# An antibody Fv against an anti-sigma factor antagonist

The starting design is an antibody Fv resting against helices and a loop of a Clostridiaceae anti-sigma factor antagonist.

Starting design: VH: QVQLQQPGAELVQPGTSVRLSCKASGYTFNNYNIHWVKQRPGQGLEWIGEILLLFDFENYNEKFKTKATLTVDKSSSTAYMQLSSLTSEDSAVYYCTRDEIGSAAFLYWGQGTLVTVSA VL: DIQMTQSPASLSASVGETVTITCRASGNIGSDLAWYQQKQGKSPQLLVYNANNLADGVPSRFSGSESGTQYSLKINSLQPEDFGSYYCQHISKLPYTFGSGTKLELK

Target: MIIETYIQEHIKIVKISGEVNFENYREFGEGLMRSIKGSHNILLDLEGLTYLNSMGLSCIVKAYAFVKKDKRDFKLCALKEPIKKLFTITKLDKMIALYETLEDARSAYKK

Predicted complex (target, then binder):
């Protein structure tokens, strides 16, 4: 799995590609926590994420909690349907803002 | 059968704290979220917050964020809400309730605890 | 936060009448709306979830509907046991806010 970051229009975009599984979830969690440090609002771009287990999902919840405690916004976009279902079944979609596209999420930040 | 058991009443003094309990039975406690709802006498319902047992994570209505603290004891299948710095505005019935898998609607409710903050 | 504007605040009706209670959401909540009945001194009881799905055991004289951001609970042919208070609630995003309630009284 690969984590790439860049800043655009005062938002830090964290792009995640590949699979998060029981072999790499610790590496994913540590990399994600490093990626969200700083003062920027966070947008996770999950277009490239093809598999996510419960340990990986918990890593995302932990990152959300850190950013929220730091009084910054944390949004997700471009979830593939299997990943999106993990959020809806667990009701994480009721607390974490999800968007269909990167552009939709960026538009939401302009409010 | 799914049951959420709450004590019927608590009489408390202003400026103190109280911890309300909600004992769950008839289902797998850790698989569901527990919510708390306030109702002042003759008034409507207010959502206070929830605890997501799968993630040990609490969400609060901003109005109650400094008033209420939600905890659980998983070994006894019991949810708790502590109310701090009690005033007459806190005199109300407090319900615990459970959401459903795939829905945030509240099918199962406790009978409510009437908290009376005496003058 | 999404607010629910519920009307009317109170309603007097006779047994056998048909009544409608409405809620309007301040934002888009789709079908993420529930209706509750509360009789005096009792816990709320779920009537409708997902805007128009009756909970198990709820009589068919109850129905829910939606149009845009407006939601309605209709009670056909009121029975004596239907008097009490009714609340809508959105369940779209946190916080889950309730309408202010409608007290349905016997005329």
């Amino acid at each position: 799995m690969i984590i790439e970051t860049y800043i655009q229009e005062h938002i830090k975009i964290v792009k995640i590609s590949g699979e998060v599984n029981f072999e790499n979830y610790r590496e994913f969690g540590e990399g994600l926590m490093r990626s969200i440090k700083g003062s920027h609002n966070i947008l996770l771009d999950l277009e490239g994420l093809t598999y996510l287990n419960s340990m990986g999902l918990s890593c995302i919840v932990k990152a959300y909690a850190f950013v929220k405690k730091d009084k910054r916004d944390f949004k997700l976009c471009a979830l593939k349907e299997p990943i999106k279902k993990l959020f809806t079944i667990t009701k994480l979609d009721k607390m974490i803002a999800l968007y269909e596209t990167l552009e939709d999420a960026r538009s939401a930040y302009k409010k | 059968q799914v049951q959420l058991q709450q004590p019927g009443a608590e009489l408390v003094q202003p400026g103190t704290s109280v911890r309300l309990s909600c004992k769950a039975s008839g289902y797998t406690f850790n698989n569901y979220n527990i919510h708390w709802v306030k109702q002042r006498p003759g008034q409507g319902l207010e959502w206070i917050g929830e605890i997501l047992l799968l993630f040990d994570f609490e969400n609060y209505n901003e109005k109650f964020k400094t008033k209420a603290t939600l905890t659980v004891d998983k070994s006894s299948s019991t949810a708790y809400m502590q109310l701090s710095s009690l005033t007459s505005e806190d005199s109300a019935v407090y319900y615990c309730t459970r959401d459903e898998i795939g829905s945030a609607a509240f099918l199962y409710w406790g009978q409510g605890t009437l908290v009376t903050v005496s003058a | 936060d999404i607010q629910m504007t519920q009307s009317p605040a109170s309603l007097s009706a006779s047994v056998g009448e048909t009544v409608t209670i409405t809620c309007r959401a301040s934002g888009n909540i789709g079908s993420d709306l529930a209706w509750y009945q509360q009789k005096q001194g009792k816990s709320p009881q779920l009537l409708v979830y997902n805007a128009n799905n009756l909970a198990d055991g709820v009589p068919s004289r109850f129905s829910g509907s939606e149009s845009g951001t407006q939601y309605s609970l209709k009670i056909n042919s009121l029975q004596p046991e239907d008097f009490g208070s009714y609340y809508c609630q959105h369940i779209s995003k946190l916080p889950y806010t309730f309408g202010s309630g409608t007290k349905l009284e016997l005329k």

Binder residues are marked HC (heavy chain) or LC (light chain) and numbered sequentially along each chain; unmarked residues are the target's. HC Phe55 and HC Phe57 cover a largely hydrophobic helical patch. HC CDR3 meets the loop residue Lys91, while the light chain gathers around Lys94.

All structures and outcomes here are computed, not measured, so real binding may differ. Each mutant is compared with the parent, the best design so far.

## The lysines and their surroundings

HC Glu100 makes a backbone hydrogen bond to Lys91, and LC Tyr96 lies against Lys94. True or false: HC Glu100→Asp + LC Tyr96→Glu weakens binding?

Prediction: True, greatly. No reliable binding pose emerges. Losing the ring against Lys94 may cost more than an opposite charge repays, though either swap could be responsible.

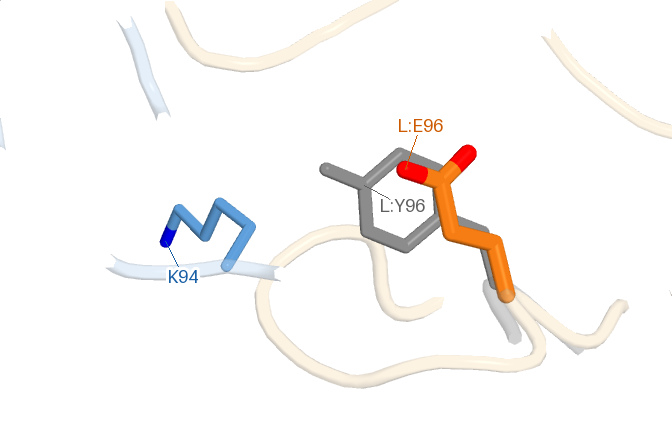
LC Tyr96→Glu overlaid on the parent's pose near Lys94, with the old side chain gray, the new orange and target residues blue. Throughout, dashed lines are the polar contacts of just the one model drawn; the discussion ignores those that don't recur across predictions.

HC Asn59 grazes Lys68 and Met95, and LC Lys93 grazes Lys94. Is HC Asn59→Trp + LC Lys93→Gln worse at binding than the parent?

Prediction: Yes, far worse. The Fv has no clear placement, perhaps because tryptophan is too bulky here.

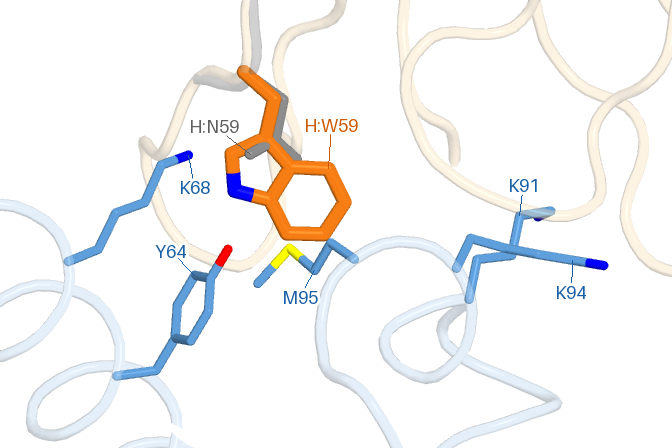
HC Asn59→Trp overlaid on the parent's pose, with Tyr64, Lys68, Lys91, Lys94 and Met95.

LC Ile91 makes a backbone hydrogen bond to Lys94, which LC Ser92 only brushes. Would LC Ile91→Val + LC Ser92→Glu make the binder better?

Prediction: Probably, and by a lot; this becomes the parent. Both contacts persist, while HC Asp99 loses its salt bridge to Lys91. The contacts don't explain the gain, although added negative charge near Lys94 might.

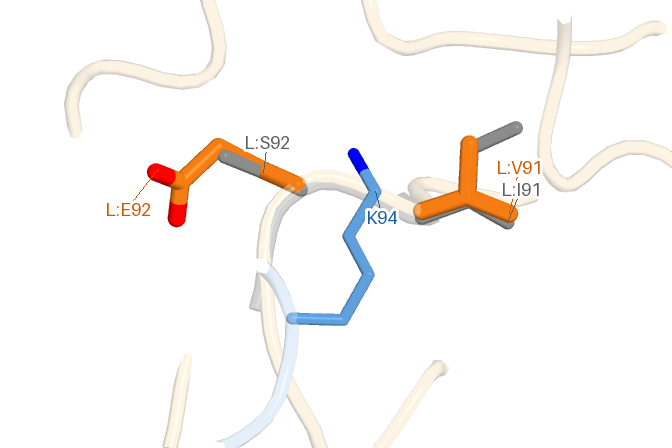
LC Ile91→Val + LC Ser92→Glu beside Lys94.

## The helical patch and neighbouring loop

HC Phe55 nestles against Leu57, Ser58, Val61, Thr90 and Leu92, while LC Glu92 skims Lys94. Should HC Phe55→Gln + LC Glu92→Gln be avoided?

Prediction: Yes, binding drops sharply. No dependable pose remains. A polar amide probably suits this oily patch poorly, and losing the acid may also matter.

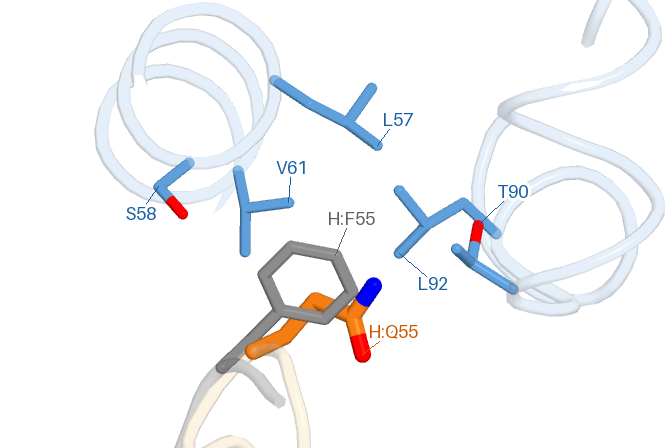
HC Phe55→Gln overlaid on the parent's pose, with Leu57, Ser58, Val61, Thr90 and Leu92.

HC Leu54 just reaches Thr90, and HC Ala105 has no lasting target contact. True or false: with HC Leu54→Gln + HC Ala105→Gly, the Fv binds less well than the parent?

Prediction: True, much less well. HC Gln54 still brushes Thr90. Lys91 loses its packing with HC Ala104 but gains bonds to HC Asp99 and HC Ser103, and LC Leu94 meets Met95. Glycine may loosen HC CDR3 enough to outweigh those gains.

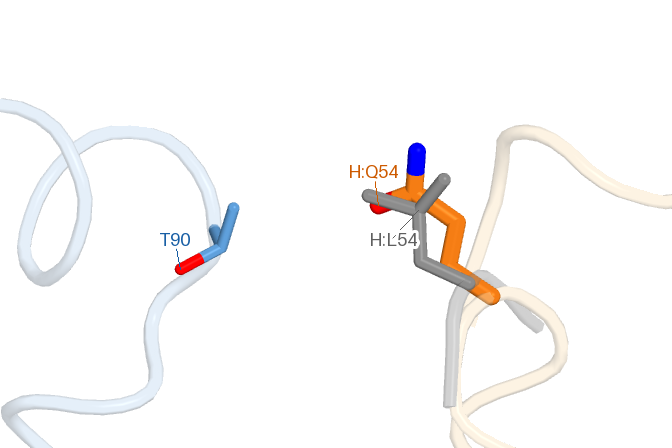
HC Leu54→Gln beside Thr90.

HC Ala104 rests on Lys91, and LC Tyr96 touches Lys94 only lightly in this parent. Is HC Ala104→Asn + LC Tyr96→His a worse binder?

Prediction: Yes, much worse. Its placement is uncertain. Asparagine may crowd Lys91, or histidine may support Lys94 poorly.

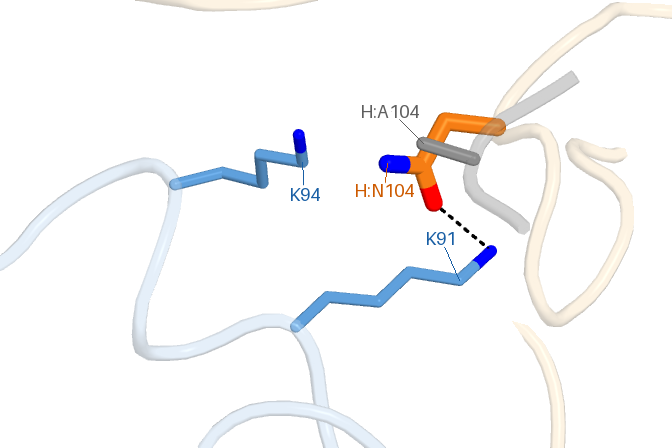
HC Ala104→Asn with Lys91 and Lys94.

HC Leu54 skims Thr90, beside HC Phe55 on the hydrophobic patch. Would HC Leu54→Ile + HC Phe55→Asn improve the binder?

Prediction: Probably not; it looks far worse. No convincing pose forms, plausibly because a small amide cannot replace the ring's broad nonpolar surface.

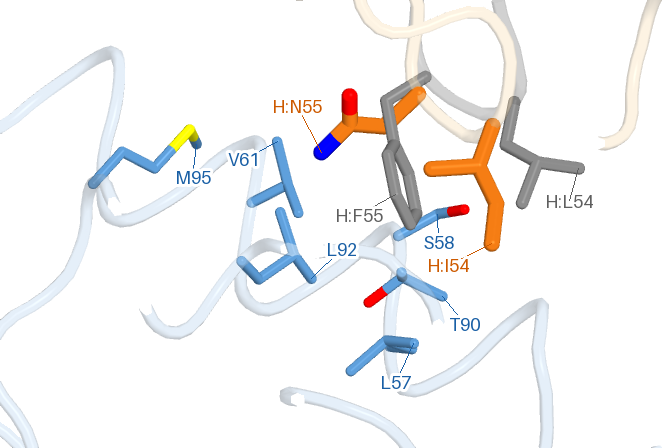
HC Leu54→Ile + HC Phe55→Asn overlaid on the parent's pose, near Leu57, Val61, Thr90 and Leu92.

HC Asn33 brushes Thr90 and Lys91, while HC Phe55 covers the patch around Val61. Should HC Asn33→Gln + HC Phe55→Leu be avoided?

Prediction: Yes, binding falls steeply. The pose is unreliable. Leucine is hydrophobic too, so ring size or shape may matter, unless the glutamine is to blame.

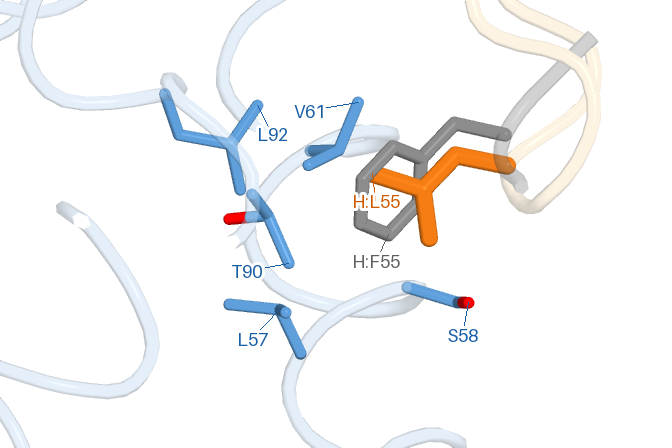
HC Phe55→Leu with Leu57, Ser58, Val61, Thr90 and Leu92.

HC Asn33 and HC Leu54 both graze Thr90, the former also Lys91. True or false: HC Asn33→Tyr + HC Leu54→Asn binds less well than the parent?

Prediction: True, by a wide margin. The Fv finds no settled position; the larger tyrosine may crowd the target's loop.

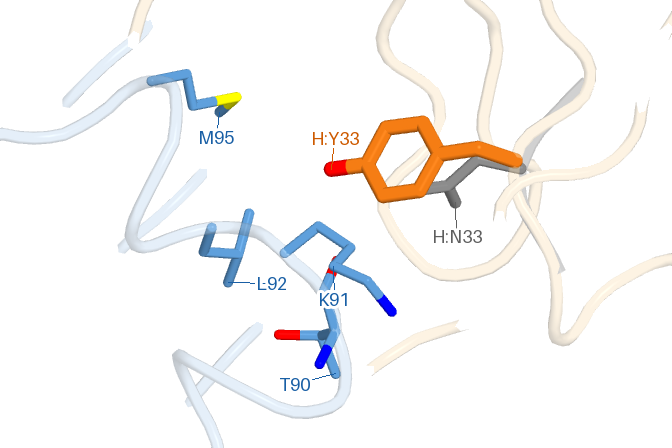
HC Asn33→Tyr overlaid on the parent's pose, with Thr90, Lys91, Leu92 and Met95.

## Around Lys91 and Lys94

HC Ser103 just reaches Lys91, and LC Asp32 forms a salt bridge with Lys94. Is HC Ser103→Thr + LC Asp32→Asn worse at binding?

Prediction: Yes, worse. LC Asn32 offers Lys94 only a hydrogen bond. HC Thr103 gains a backbone hydrogen bond to Lys91, the HC Asp99 salt bridge returns and light-chain packing increases. The lost charge pair may outweigh them all.

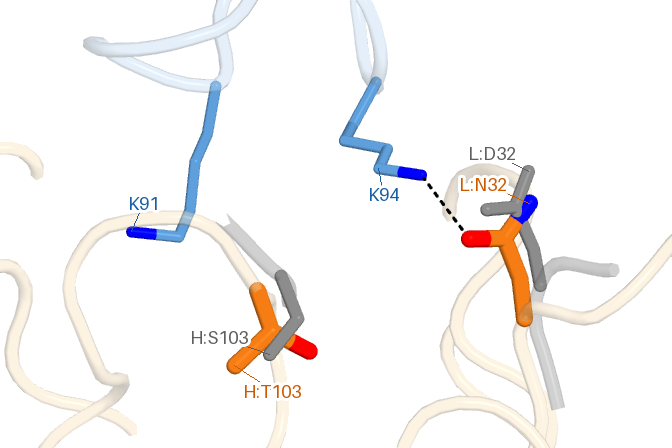
HC Ser103→Thr + LC Asp32→Asn with Lys91 and Lys94.

HC Leu54 lightly touches Thr90, as HC Ile101 does Ile89 and Lys91. Would HC Leu54→Arg + HC Ile101→Glu make the binder better?

Prediction: Probably, yes; this is the new parent. The same light contacts remain. Glutamate may attract Lys91 from a distance, but neither swap is tested alone.

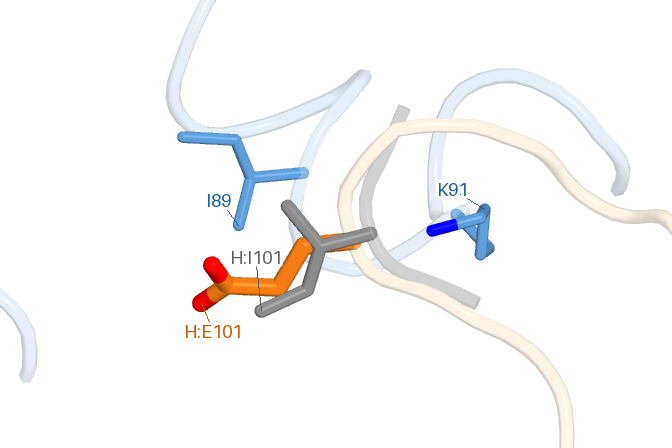
HC Ile101→Glu with Ile89 and Lys91.

HC Asn59 skims Met95, and HC Ala104 sits against Lys91. Should HC Asn59→His + HC Ala104→Val be avoided?

Prediction: Yes, binding drops heavily. No trustworthy pose results. Both side chains grow, suggesting that at least one site lacks room.

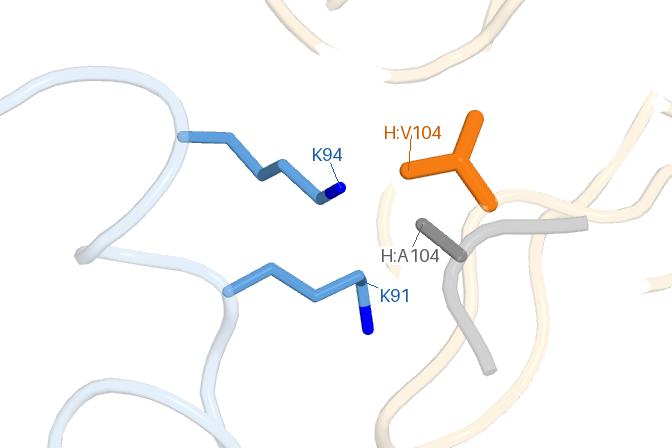
HC Ala104→Val with Lys91 and Lys94.

## Met95 and the residues on either side

HC Phe57 lies on Tyr64, Ala65 and Met95, and HC Glu100 has its backbone hydrogen bond to Lys91. True or false: HC Phe57→Val + HC Glu100→Asp weakens binding?

Prediction: True, it binds less well. The backbone bond survives and HC Asp99 regains its salt bridge, but HC Val57 covers only Met95, and LC Leu94 stops packing against Lys94. Reduced coverage of the helix is a likely cause.

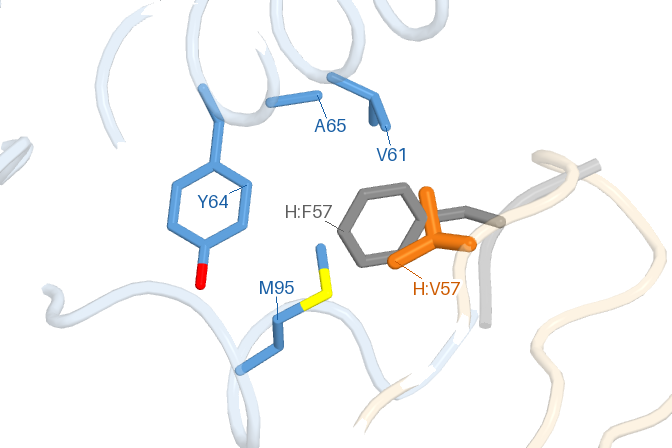
HC Phe57→Val with Val61, Tyr64, Ala65 and Met95.

HC Ser103 grazes Lys91, while LC Leu94 presses against Lys94 and shares a backbone-to-backbone hydrogen bond with it. Is HC Ser103→Ala + LC Leu94→Ala worse than the parent?

Prediction: Yes, far worse. The graze and backbone bond remain, and HC Asn59 settles against Met95. However, LC Ala94 and HC Ala104 lack the parent's packing against Lys94 and Lys91, respectively, which may explain the drop.

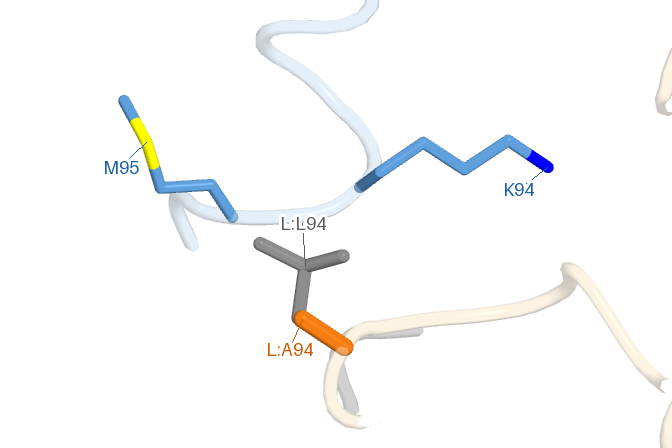
LC Leu94→Ala with Lys94 and Met95.

LC Val91 makes a backbone hydrogen bond to Lys94, and LC Lys93 brushes Asp93 and Lys94. Would LC Val91→Thr + LC Lys93→Ala improve the binder?

Prediction: Probably not; it looks about the same, and the parent stays. LC Thr91 keeps the bond and LC Ala93 still brushes Lys94, so little of importance seems to change.

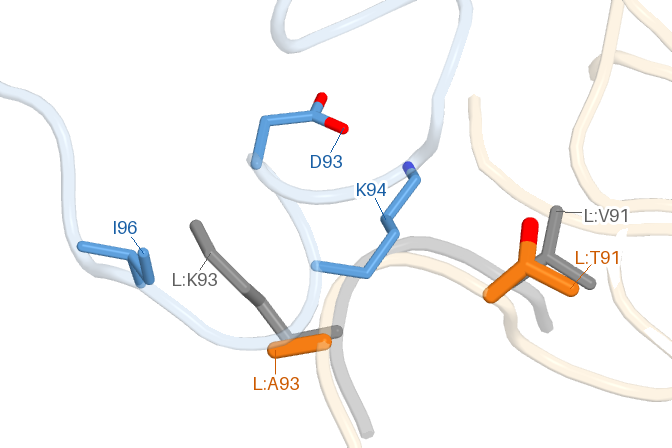
LC Val91→Thr + LC Lys93→Ala with Asp93, Lys94 and Ile96.

HC Phe57 covers Tyr64, Ala65 and Met95, while HC Glu100 holds Lys91 by a backbone hydrogen bond. Should HC Phe57→Tyr + HC Glu100→Ala be avoided?

Prediction: No, it boosts binding and is kept. HC Tyr57 adds Val61 to its contacts, HC Ala100 preserves the backbone bond, and HC Asp99 regains its salt bridge. These may together outweigh the lysine packing lost by HC Ala104 and LC Leu94.

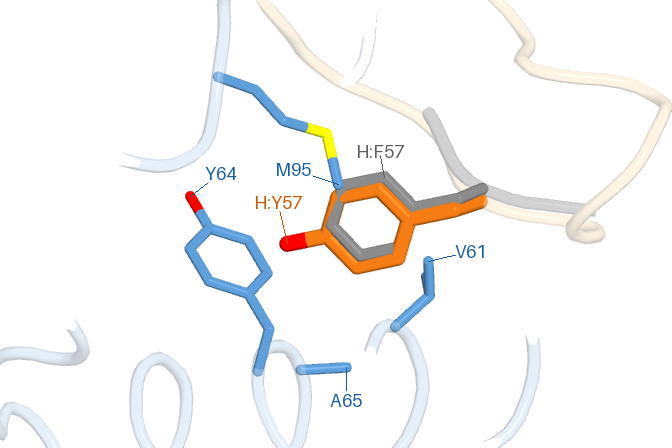
HC Phe57→Tyr with Val61, Tyr64, Ala65 and Met95.

## The whole interface

The best design carries HC Leu54→Arg + HC Phe57→Tyr + HC Glu100→Ala + HC Ile101→Glu + LC Ile91→Val + LC Ser92→Glu. Its interface is confidently modelled, and it is predicted to bind far better than the start.

Final design: VH: QVQLQQPGAELVQPGTSVRLSCKASGYTFNNYNIHWVKQRPGQGLEWIGEILLRFDYENYNEKFKTKATLTVDKSSSTAYMQLSSLTSEDSAVYYCTRDAEGSAAFLYWGQGTLVTVSA VL: DIQMTQSPASLSASVGETVTITCRASGNIGSDLAWYQQKQGKSPQLLVYNANNLADGVPSRFSGSESGTQYSLKINSLQPEDFGSYYCQHVEKLPYTFGSGTKLELK

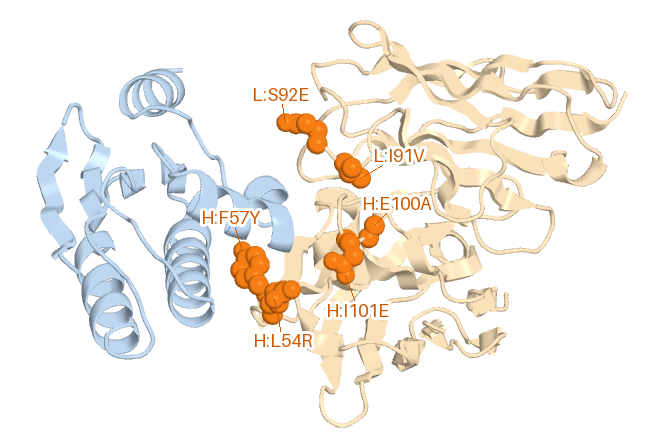
The final complex, with the target pale blue, the binder pale orange and side chains that differ from the start as orange spheres.

The predictions favor two aromatic rings on the helical patch: HC Phe55 against Leu57, Ser58, Val61, Thr90 and Leu92, and HC Tyr57 across Val61, Tyr64, Ala65 and Met95. HC Leu52 and LC Leu94 add nonpolar packing against Met95, and HC Arg54 lies on Thr90.

They also favor acids around the target's lysines. HC Asp99 pairs with Lys91 and LC Asp32 with Lys94, with HC Glu101 and LC Glu92 nearby and the LC Tyr96 ring against Lys94. HC positions 100 and 91 of LC make backbone hydrogen bonds that survive every swap tried there; alanine suits the former, and valine or threonine the latter.

Because the swaps come in pairs, individual blame remains an inference. Still, the predictions argue against giving up the rings at HC 55 and HC 57, replacing LC Tyr96, neutralizing LC Asp32, shortening LC Leu94, or enlarging HC Asn33, HC Asn59 or HC Ala104.